# Nanobody substitutions at a basic, strand-lined site on dihydroneopterin aldolase

## The site and the starting design

The site poses a mixed chemical problem. Much of it is positively charged, with arginines and lysines along neighbouring strands, yet a few acidic residues sit among them, and one edge offers small nonpolar side chains and exposed backbone. A binder has to pair with the charges, avoid placing like beside like, and still fit closely.

The target is dihydroneopterin aldolase from Nitrososphaerota, a pterin-processing enzyme. The binder is a nanobody of 122 residues. Every structure and every outcome described here comes from computer modelling; nothing has been measured in the laboratory.

Target sequence: MRGGVERVVKRLFPRGFSDRERAVFEAGVALGVAAHAAAGLPVAGGLAAKAVEKALERCLGLQPYRRSVKVRIRPRRGRKRHEYDYDTLTPEIMDVKVVVSYGGFEVTARMRYLKEIRYPLMYVEKITGDVS

Starting nanobody sequence: QVQLVESGGGVVQAGGSLRLSCAASGSSLSDYSPAWYRQAPGNVRRLVAAINNIAGNTNYEDSVRGRFTISRDNAENTVSLQMNSLKPEDTAIYYCNVKSIESMFGDDPDSWGQGTQVTVSS

The two are predicted to dock like this:
Amino acid sequence: MRGGVERVVKRLFPRGFSDRERAVFEAGVALGVAAHAAAGLPVAGGLAAKAVEKALERCLGLQPYRRSVKVRIRPRRGRKRHEYDYDTLTPEIMDVKVVVSYGGFEVTARMRYLKEIRYPLMYVEKITGDVS
Amino acid sequence: QVQLVESGGGVVQAGGSLRLSCAASGSSLSDYSPAWYRQAPGNVRRLVAAINNIAGNTNYEDSVRGRFTISRDNAENTVSLQMNSLKPEDTAIYYCNVKSIESMFGDDPDSWGQGTQVTVSS
């Protein structure tokens, strides 16, 4: 069923493209989707942020090869100063951790806002599989 | 904290079949994407099959594709691995695993069972 579709998809990748490379690619796609999936949504207070976190985790988990997704939203404002005082969802207020498995490989990848460089950096944290 | 117990291992002749089962307690498997790993003597533990908890998407390593089937039963809180057309190369300790992201910063420990031995004789 999905094996037949994957056979078609795999042919589109270059000859010799490894399962390890595919796992890393899929992890990057997952982070890219997370960064943009809910851009512009208003978030304020913990309750609204928690609802968005859960929704993103479920939606991001629907796509192939994703074993686990965790999203944390850190609103800049804990309390509104007026009725229009809320954050909008952007990568700067998000932390994302995804685990992808493809073939015999598993990749942990992250998006984290790094205060040191003021940037929501996406990176691969760990790869495990048939490498030793 | 989820606790995992594997069962169903044993000795079987090449070409035979076995069905492994992993029973979970302490938490629902519907919240996690479980997987089976195996470790042959002298080798590292390697991913065999995984199933996503939301869409039910499966992933298999190439050497077992078409021969093994991972499945889950949320009502029984179990994940199973049907192993057909077994080969001597499939001899290993098989482990059930769930991966939970509990902390955004730092490593989350995986939950592992104690393993069940599968021995395929020629």

Numbering simply runs along each chain, so it differs from the usual antibody schemes.

In the starting design, CDR1 meets the target's Arg67 through Ser33. CDR2 lies over the target's Gly61, Leu62 and Pro64, with Asn52 and Asn57 hydrogen-bonding to backbone there. CDR3 crosses the strands: Lys99 pairs with the target's Glu106, Asp108 pairs with its Lys97, and Ile101 and Met104 pack among its lysines and arginines. This design is the first running best.

## Ala35 to Val, Lys99 to Ser and Asp108 to Gly

This variant makes one substitution in CDR1 and two in CDR3. Predicted affinity is far lower, and the starting design remains the running best. Before the change, Ala35 only grazes the target's Arg67, while Lys99 and Asp108 form salt bridges with Glu106 and Lys97. Afterwards the model offers no binding position it trusts, so the new contacts cannot be read. Losing two charge pairs at once is a plausible cause, but Val35 changes too, and the variant cannot separate them.

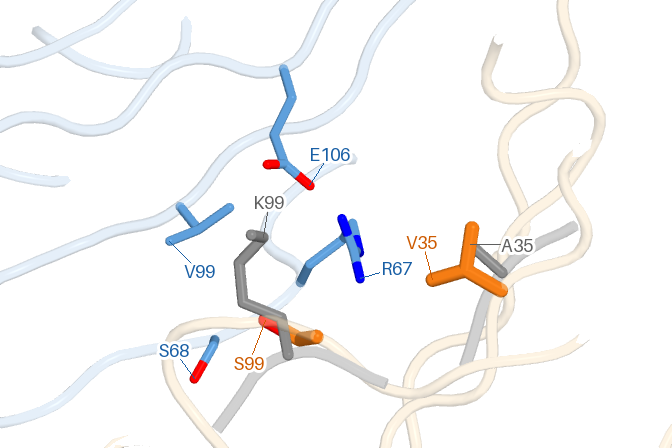
Close-up of Lys99 to Ser and Ala35 to Val, with the old side chains in gray, the new ones in orange and the target's Arg67, Ser68, Val99 and Glu106 in blue. These views use one predicted model apiece and draw its polar contacts as dashes; a bond that most other predictions lack is treated as absent in the text.

## Pro34 to Asn and Asn52 to Val

Here one CDR1 and one CDR2 residue change together. The variant ranks level with the running best, which stays in place. The side chain of Asn52 hydrogen-bonds to the backbone of the target's Gly61 and Arg66; Val52 cannot, and instead packs against Arg66, Arg67 and Ser68. Residue 34 stays at the margin of Arg67 either way. The whole binder shifts, and Ala35 and Tyr37 gain contacts with Arg67 while Leu47 and Ile54 each give one up. The new nonpolar packing probably offsets the lost hydrogen bonds.

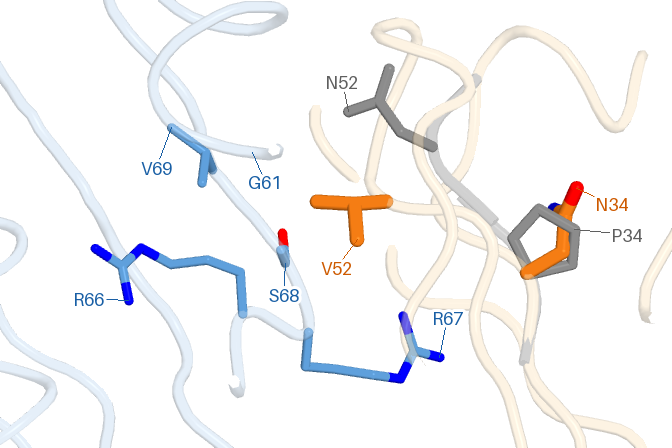
Close-up of Asn52 to Val and Pro34 to Asn, with the old binder laid onto the new pose and the target's Gly61, Arg66, Arg67, Ser68 and Val69 drawn.

## Ser33 to Gln

A single CDR1 substitution lengthens the side chain at position 33. The variant is less likely to bind, by the model, and the running best is unchanged. Ser33 is well used: its backbone and its side chain both hydrogen-bond to the target's Arg67, and it packs there as well. With Gln33 the model no longer settles on a reliable placement. Glutamine is polar too, so its extra length is the likelier difficulty.

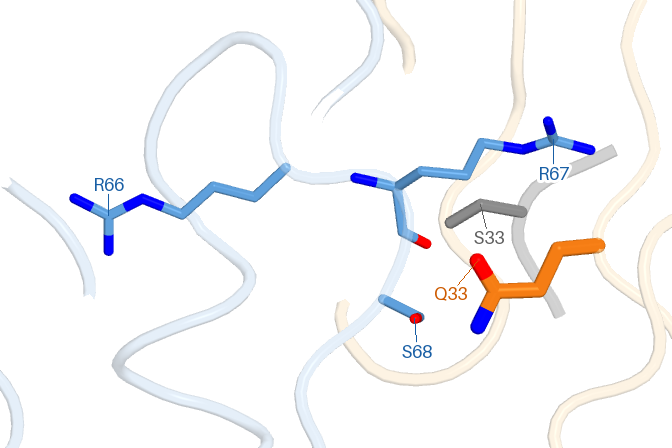
Close-up of Ser33 to Gln, with the target's Arg66, Arg67 and Ser68 drawn.

## Asn97 to Ser and Lys99 to Arg

Two CDR3 residues change, both to chemically related ones. The variant ranks far worse than the running best and is not carried forward. Asn97 hydrogen-bonds to the target's Arg67, and Lys99 packs on Val99 and Glu106 while pairing with the latter's charge. No trustworthy pose emerges for the replacements. Arginine keeps the positive charge, so a missing charge cannot be the explanation; differences in size may matter, at either position or both.

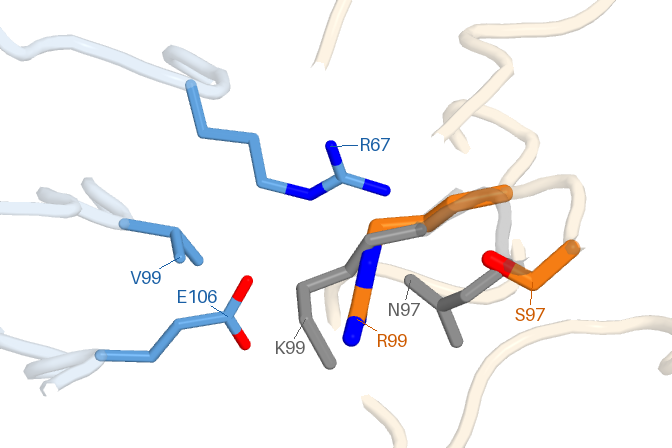
Close-up of Lys99 to Arg and Asn97 to Ser, with the target's Arg67, Val99 and Glu106 drawn.

## Ala35 to Ser, Asn57 to Ile and Asp108 to Lys

This variant touches all three binding loops. It is expected to reduce affinity greatly, and the running best stands. Asn57 uses its side chain to hydrogen-bond to the backbone of the target's Leu62 and also packs on Pro64, while Asp108 pairs with Lys97. The model cannot place the altered binder with any assurance. Lys108 would put a positive charge where a negative one met the target's lysine, so repulsion is a reasonable suspicion, though Ile57 and Ser35 remain possible contributors.

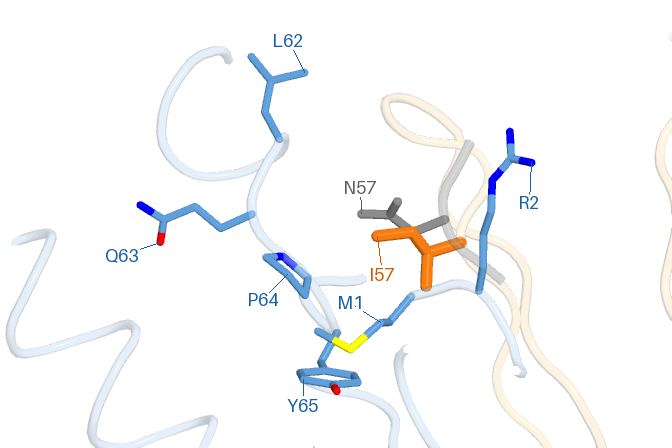
Close-up of Asn57 to Ile, with the target's Met1, Arg2, Leu62, Gln63, Pro64 and Tyr65 drawn.

## Ala35 to Ile

Position 35 now changes alone, from a very small side chain to a large branched one. Predicted affinity falls far below that of the running best, which is kept. Ala35 makes only slight contact with the target's Arg67, so little is lost directly. Yet the modelled complex loses its definition altogether. The likeliest reason is bulk: isoleucine may need room that this spot lacks.

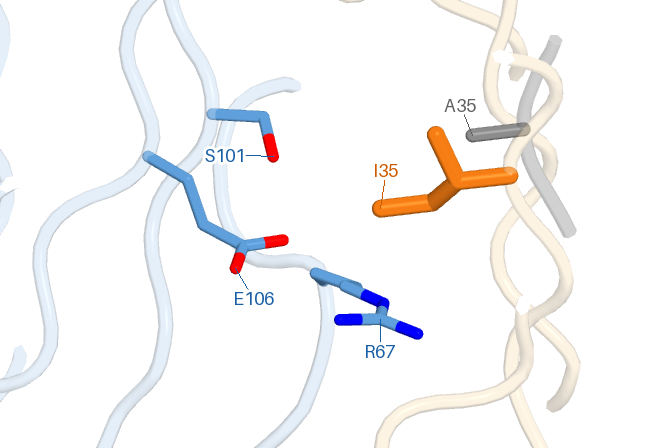
Close-up of Ala35 to Ile, with the target's Arg67, Ser101 and Glu106 drawn.

## Ser33 to Ala and Gly106 to Leu

One substitution trims a CDR1 side chain; the other adds one to a CDR3 glycine. The pair ranks worse than the running best, which therefore remains. Alanine lacks the hydroxyl with which Ser33 reaches the backbone of the target's Arg67. Gly106 contributes a hydrogen bond from its own backbone to Lys97, beside which leucine would have to fit. Since the model gives no dependable pose, the lost hydroxyl is only one candidate cause, and the two changes cannot be told apart.

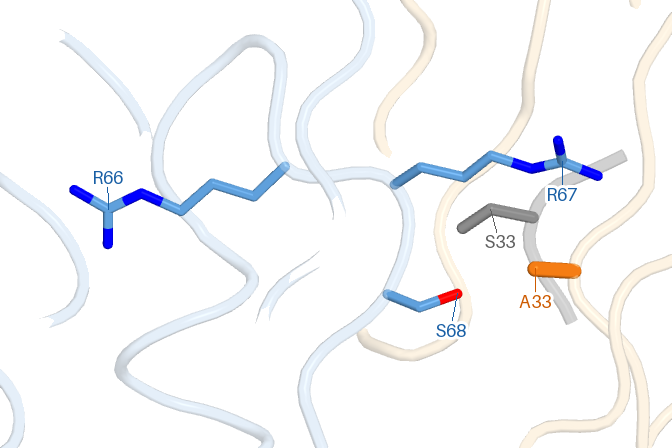
Close-up of Ser33 to Ala, with the target's Arg66, Arg67 and Ser68 drawn.

## Asp110 to Asn

A single substitution near the end of CDR3 replaces an acid with its neutral amide. Predicted affinity is higher, and this variant becomes the running best. Asp110 has no lasting contact with the target; Asn110 just reaches Arg67 and Glu106. The pose also moves: Arg46 gains a salt bridge with the target's Asp19 and packing on Gly103, and Val44 meets Asp130, while Leu47 and Ile54 lose some packing. Removing a negative charge near Glu106 may ease repulsion, although Arg67 is close by as well, so the inference is tentative.

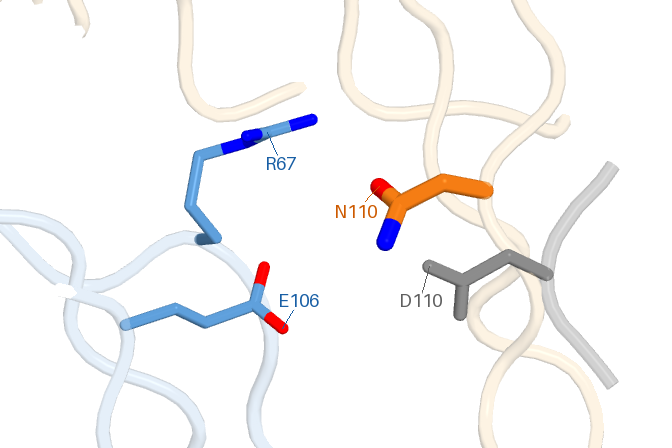
Close-up of Asp110 to Asn, with the target's Arg67 and Glu106 drawn.

## Ser100 to His and Asp108 to Gln

Both substitutions fall in CDR3. The model sees no real difference from the running best, which is retained. Position 100 has no stable target contact before or after. At 108, the salt bridge with the target's Lys97 gives way to hydrogen bonds with Lys97 and Ser68. Nearby, Met104 gains packing on Lys97 as Ile101 loses its packing on Ser68. Hydrogen bonding by the neutral glutamine probably makes up for the missing charge pair.

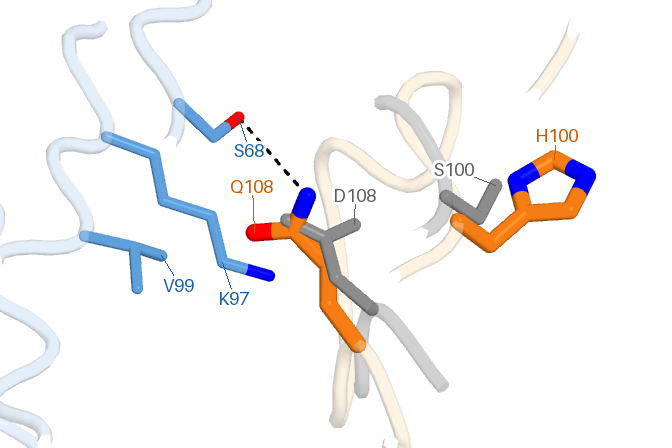
Close-up of Asp108 to Gln and Ser100 to His, with the target's Ser68, Lys97 and Val99 drawn.

## Asn57 to Asp and Gly106 to Gln

This variant pairs a CDR2 change with another replacement of the CDR3 glycine. It is much less likely to bind, by the model, and the running best holds. Asn57 hydrogen-bonds through its side chain to the backbone of the target's Leu62 and packs on the same residue; Gly106 makes its backbone hydrogen bond to Lys97. Neither contact can be followed, because the new pose is unreliable. The contacts do not show whether the added acid, the added bulk or both are to blame.

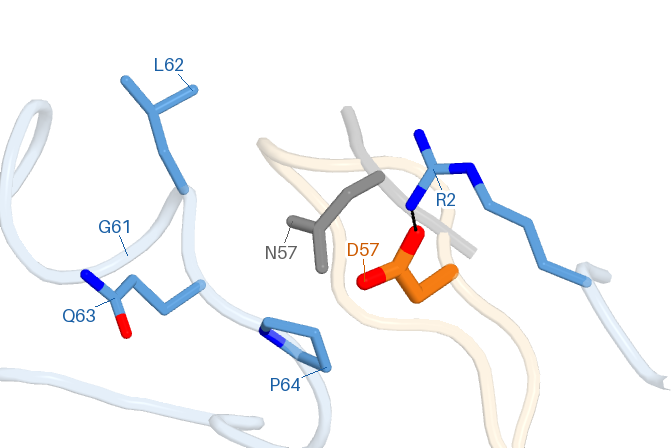
Close-up of Asn57 to Asp, with the target's Arg2, Gly61, Leu62, Gln63 and Pro64 drawn.

## Pro34 to Gln, Asn59 to Tyr and Gly106 to Leu

Three substitutions are spread over the three loops. Together they rank far worse, so the running best does not change. In that design, Asn59 packs on the target's Pro64 and Tyr65 and hydrogen-bonds to the backbone of Tyr65, Pro34 sits at the fringe of Arg67, and Gly106 holds Lys97 through its backbone. The model finds no convincing arrangement for the triple change. Leu106 has now appeared in two losing combinations, which makes its bulk a suspect without proving the case.

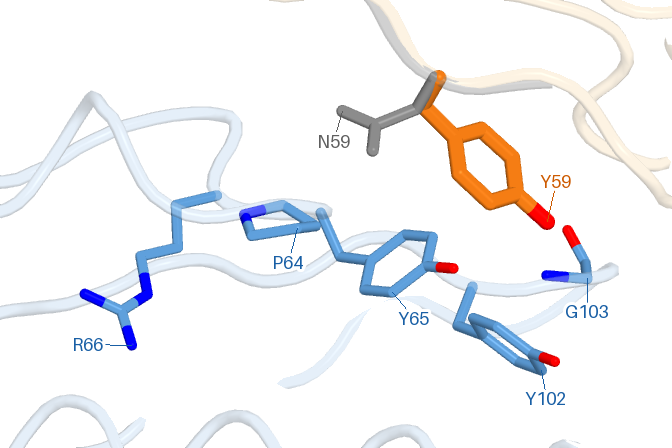
Close-up of Asn59 to Tyr, with the variant laid onto the earlier design's pose and the target's Pro64, Tyr65, Arg66, Tyr102 and Gly103 drawn.

## Asn59 to Tyr and Asp108 to Asn

Tyrosine at 59 returns, now accompanied by a neutral amide at 108. The variant is expected to enhance affinity and becomes the running best. Tyr59 preserves what Asn59 does, packing on the target's Pro64 and Tyr65 and hydrogen-bonding to the backbone of Tyr65. Asn108 exchanges the salt bridge with Lys97 for a hydrogen bond, and Ala55 gains packing on Arg58. Both new side chains evidently suit their surroundings in the model, but the gain belongs to the pair; neither is isolated.

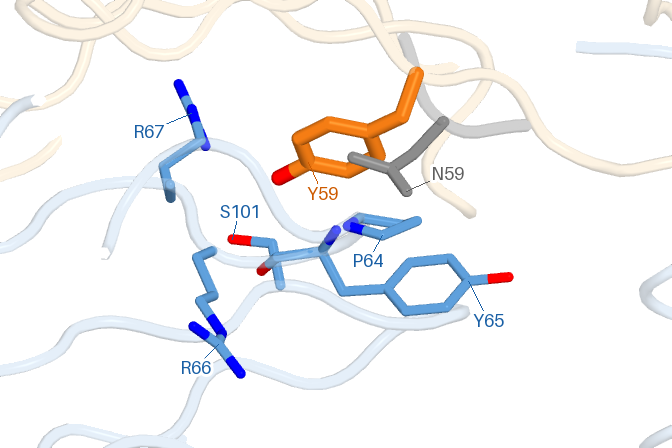
Close-up of Asn59 to Tyr, with the target's Pro64, Tyr65, Arg66, Arg67 and Ser101 drawn.

## Ser33 to Ala, Ala50 to Ser and Asp107 to Thr

One residue in each loop changes. Predicted affinity is far lower, and the running best is untouched. Here a pose is available. Ala33 keeps its backbone hydrogen bond to the target's Arg67 and its packing, but the side-chain hydrogen bond is gone. Position 50 hardly changes its contact, whereas Thr107 leaves the neighbourhood of Lys97 and Lys126 that Asp107 grazes. In CDR2, Ile54 and Ala55 lose contacts with Arg58, partly offset by new ones elsewhere. Giving up a negative charge near two lysines may contribute, but the contacts hardly account for so large a drop.

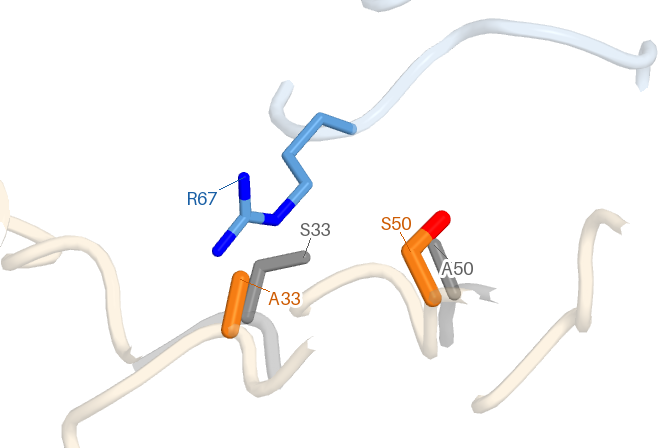
Close-up of Ser33 to Ala and Ala50 to Ser, with the target's Arg67 drawn.

## Ser33 to Asn, Tyr59 to Asn and Pro109 to Tyr

This variant enlarges position 33, restores the original asparagine at 59 and places an aromatic residue at 109. It ranks better and is carried forward as the running best. Asn33 keeps the backbone hydrogen bond and packing at the target's Arg67, and its side chain now reaches the backbone of Gly61 and Arg66. Asn59 still packs on Pro64 and Tyr65 but loses the hydrogen bond that Tyr59 made. Tyr109 has no steady contact. Tyr37 gains hydrogen bonds to Ser101 and Asp130, while Asn52 lets go of Arg66. The longer polar reach of Asn33 is the most visible likely benefit, though the credit is shared.

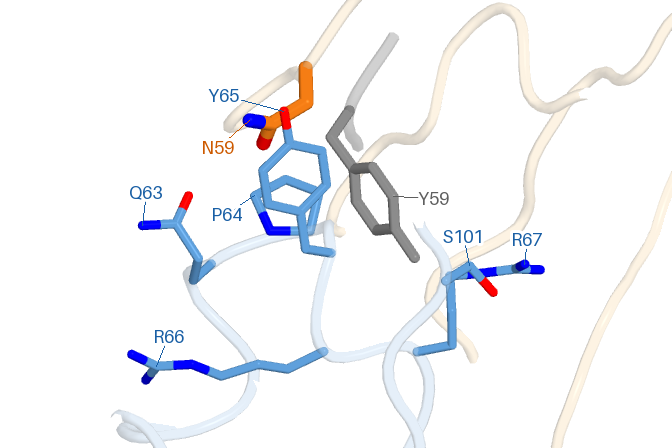
Close-up of Tyr59 to Asn, with the target's Gln63, Pro64, Tyr65, Arg66, Arg67 and Ser101 drawn.

## Asn52 to Trp

A single CDR2 substitution introduces the largest side chain. The variant ranks far worse than the running best, which is kept. Asn52 hydrogen-bonds to the backbone of the target's Gly61 and packs on Leu62; with Trp52 the modelled interface becomes unreliable. Valine, which also lacks the amide, was tolerated here in an earlier pairing, so size is a better guess than lost hydrogen bonding.

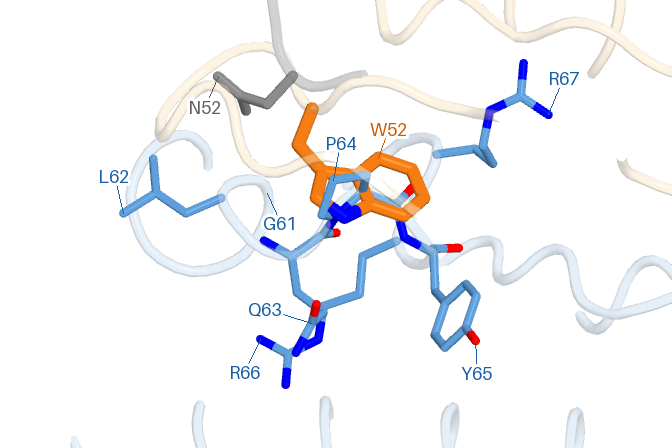
Close-up of Asn52 to Trp, with the variant laid onto the earlier design's pose and the target's Gly61, Leu62, Gln63, Pro64, Tyr65, Arg66 and Arg67 drawn.

## Ala35 to Val

Valine at 35, first seen among three changes, is now tested alone. It is expected to reduce affinity severely, and the running best remains. Val35 does pack on the target's Arg67, more than Ala35 manages. Around it, however, Asn33 loses its packing on Arg67, and Tyr37 loses hydrogen bonds to Arg67 and Ser101. New contacts with Val131 and Lys97 do not compensate. The extra bulk probably displaces more useful neighbours.

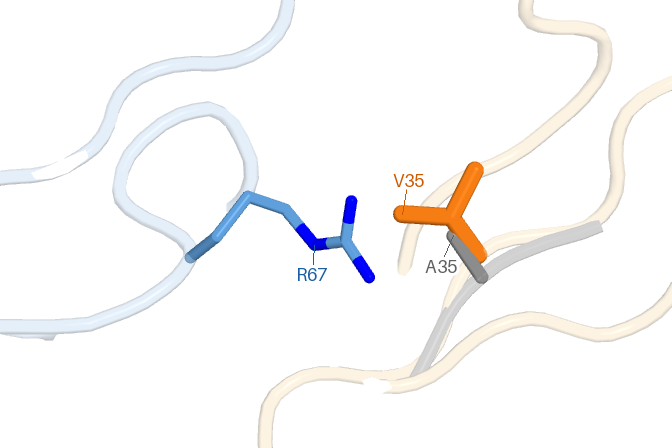
Close-up of Ala35 to Val, with the target's Arg67 drawn.

## Ala50 to Gly and Lys99 to Gly

Two side chains are cut back to glycine, one in CDR2 and one in CDR3. Predicted affinity drops far below the running best, which stays. Ala50 packs on the target's Pro64. Lys99 forms salt bridges with Glu106 and Asp130, despite lying close to the like-charged Arg67. No credible pose remains afterwards. Losing the lysine's charge between two acids is the likelier injury, but Gly50 cannot be excluded.

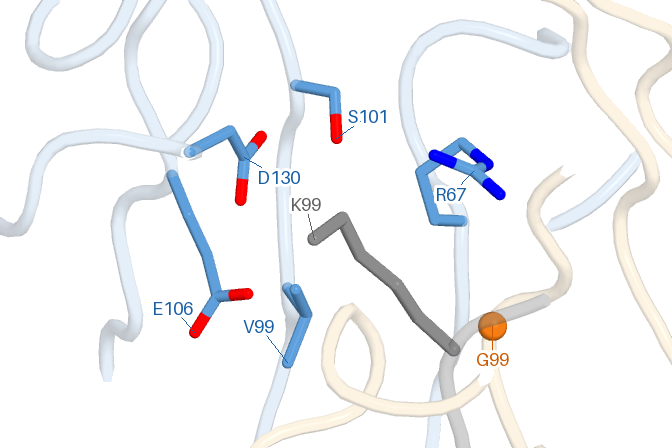
Close-up of Lys99 to Gly, with the variant laid onto the earlier design's pose and the target's Arg67, Val99, Ser101, Glu106 and Asp130 drawn.

## Ser100 to Arg and Ser103 to Leu

The CDR3 loop receives a charged side chain and a nonpolar one. The variant is far less likely to bind, by the model, and does not replace the running best. Arg100 finds no steady partner. Leu103 packs on the target's Lys70, Arg72 and Lys97, but the backbone hydrogen bond from position 103 moves from Lys97 to Arg110. Asn33 also loses its hold on the backbone of Arg66, and Tyr37 its hydrogen bond to Asp130. Another positive charge facing a basic surface may be unfavourable, though Leu103 could equally be responsible.

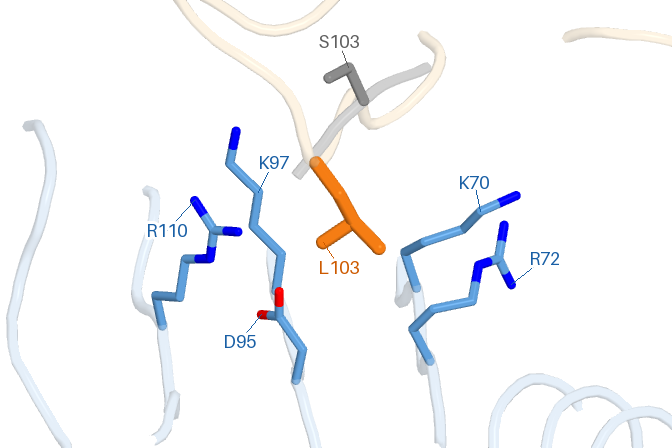
Close-up of Ser103 to Leu, with the target's Lys70, Arg72, Asp95, Lys97 and Arg110 drawn.

## The final design

The overall best is the variant that introduced Asn33 and Tyr109. It differs from the start by Ser33 to Asn, Asp108 to Asn, Pro109 to Tyr and Asp110 to Asn, and its predicted affinity is far higher than the starting design's. The model is moderately confident of the interface. In it, Asn108 hydrogen-bonds to the target's Glu106 and Thr108, and Asn110 to Glu106.

Final nanobody sequence: QVQLVESGGGVVQAGGSLRLSCAASGSSLSDYNPAWYRQAPGNVRRLVAAINNIAGNTNYEDSVRGRFTISRDNAENTVSLQMNSLKPEDTAIYYCNVKSIESMFGDNYNSWGQGTQVTVSS

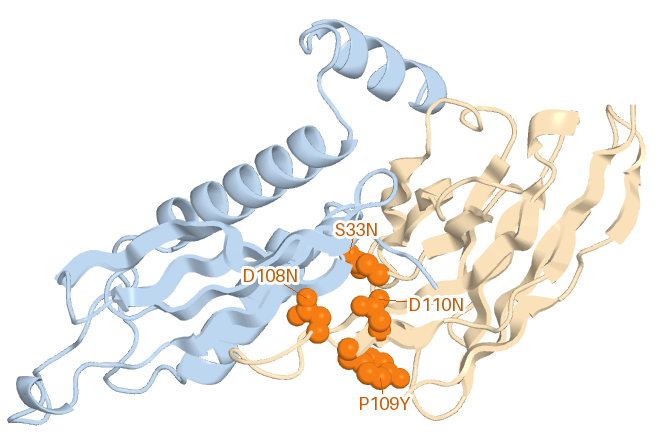
The whole final complex, with the target in pale blue, the binder in pale orange and the side chains that differ from the start as orange spheres.

## What this target wants from a binder

The predictions favor a compact CDR1. Position 35 should stay alanine: valine and isoleucine each fail badly alone. At 33, a short polar side chain suits the exposed backbone around the target's Arg67; asparagine appears in the best design, whereas glutamine alone is worse.

In CDR2, position 52 accepts asparagine and, in one pairing, valine, but not tryptophan. Asparagine at 57 is worth keeping, since both replacements sit in losing combinations. Position 59 works as asparagine or tyrosine against Pro64 and Tyr65.

In CDR3, lysine at 99 meets the target's acidic Glu106 and Asp130; serine, arginine and glycine all accompany large losses, never alone. Neutral amides serve well at 108, and at 110 asparagine gives the one gain isolated to a single substitution. Aspartate at 107 pairs with Lys126 and is best left in place. Glycine at 106 also looks prudent to keep, though its replacements were never tested singly. Ile101 and Met104, which were never varied, supply the packing across the strands.

The main things to avoid are bulk at 35 and 52 and, less certainly, added positive charge facing the target's lysines and arginines.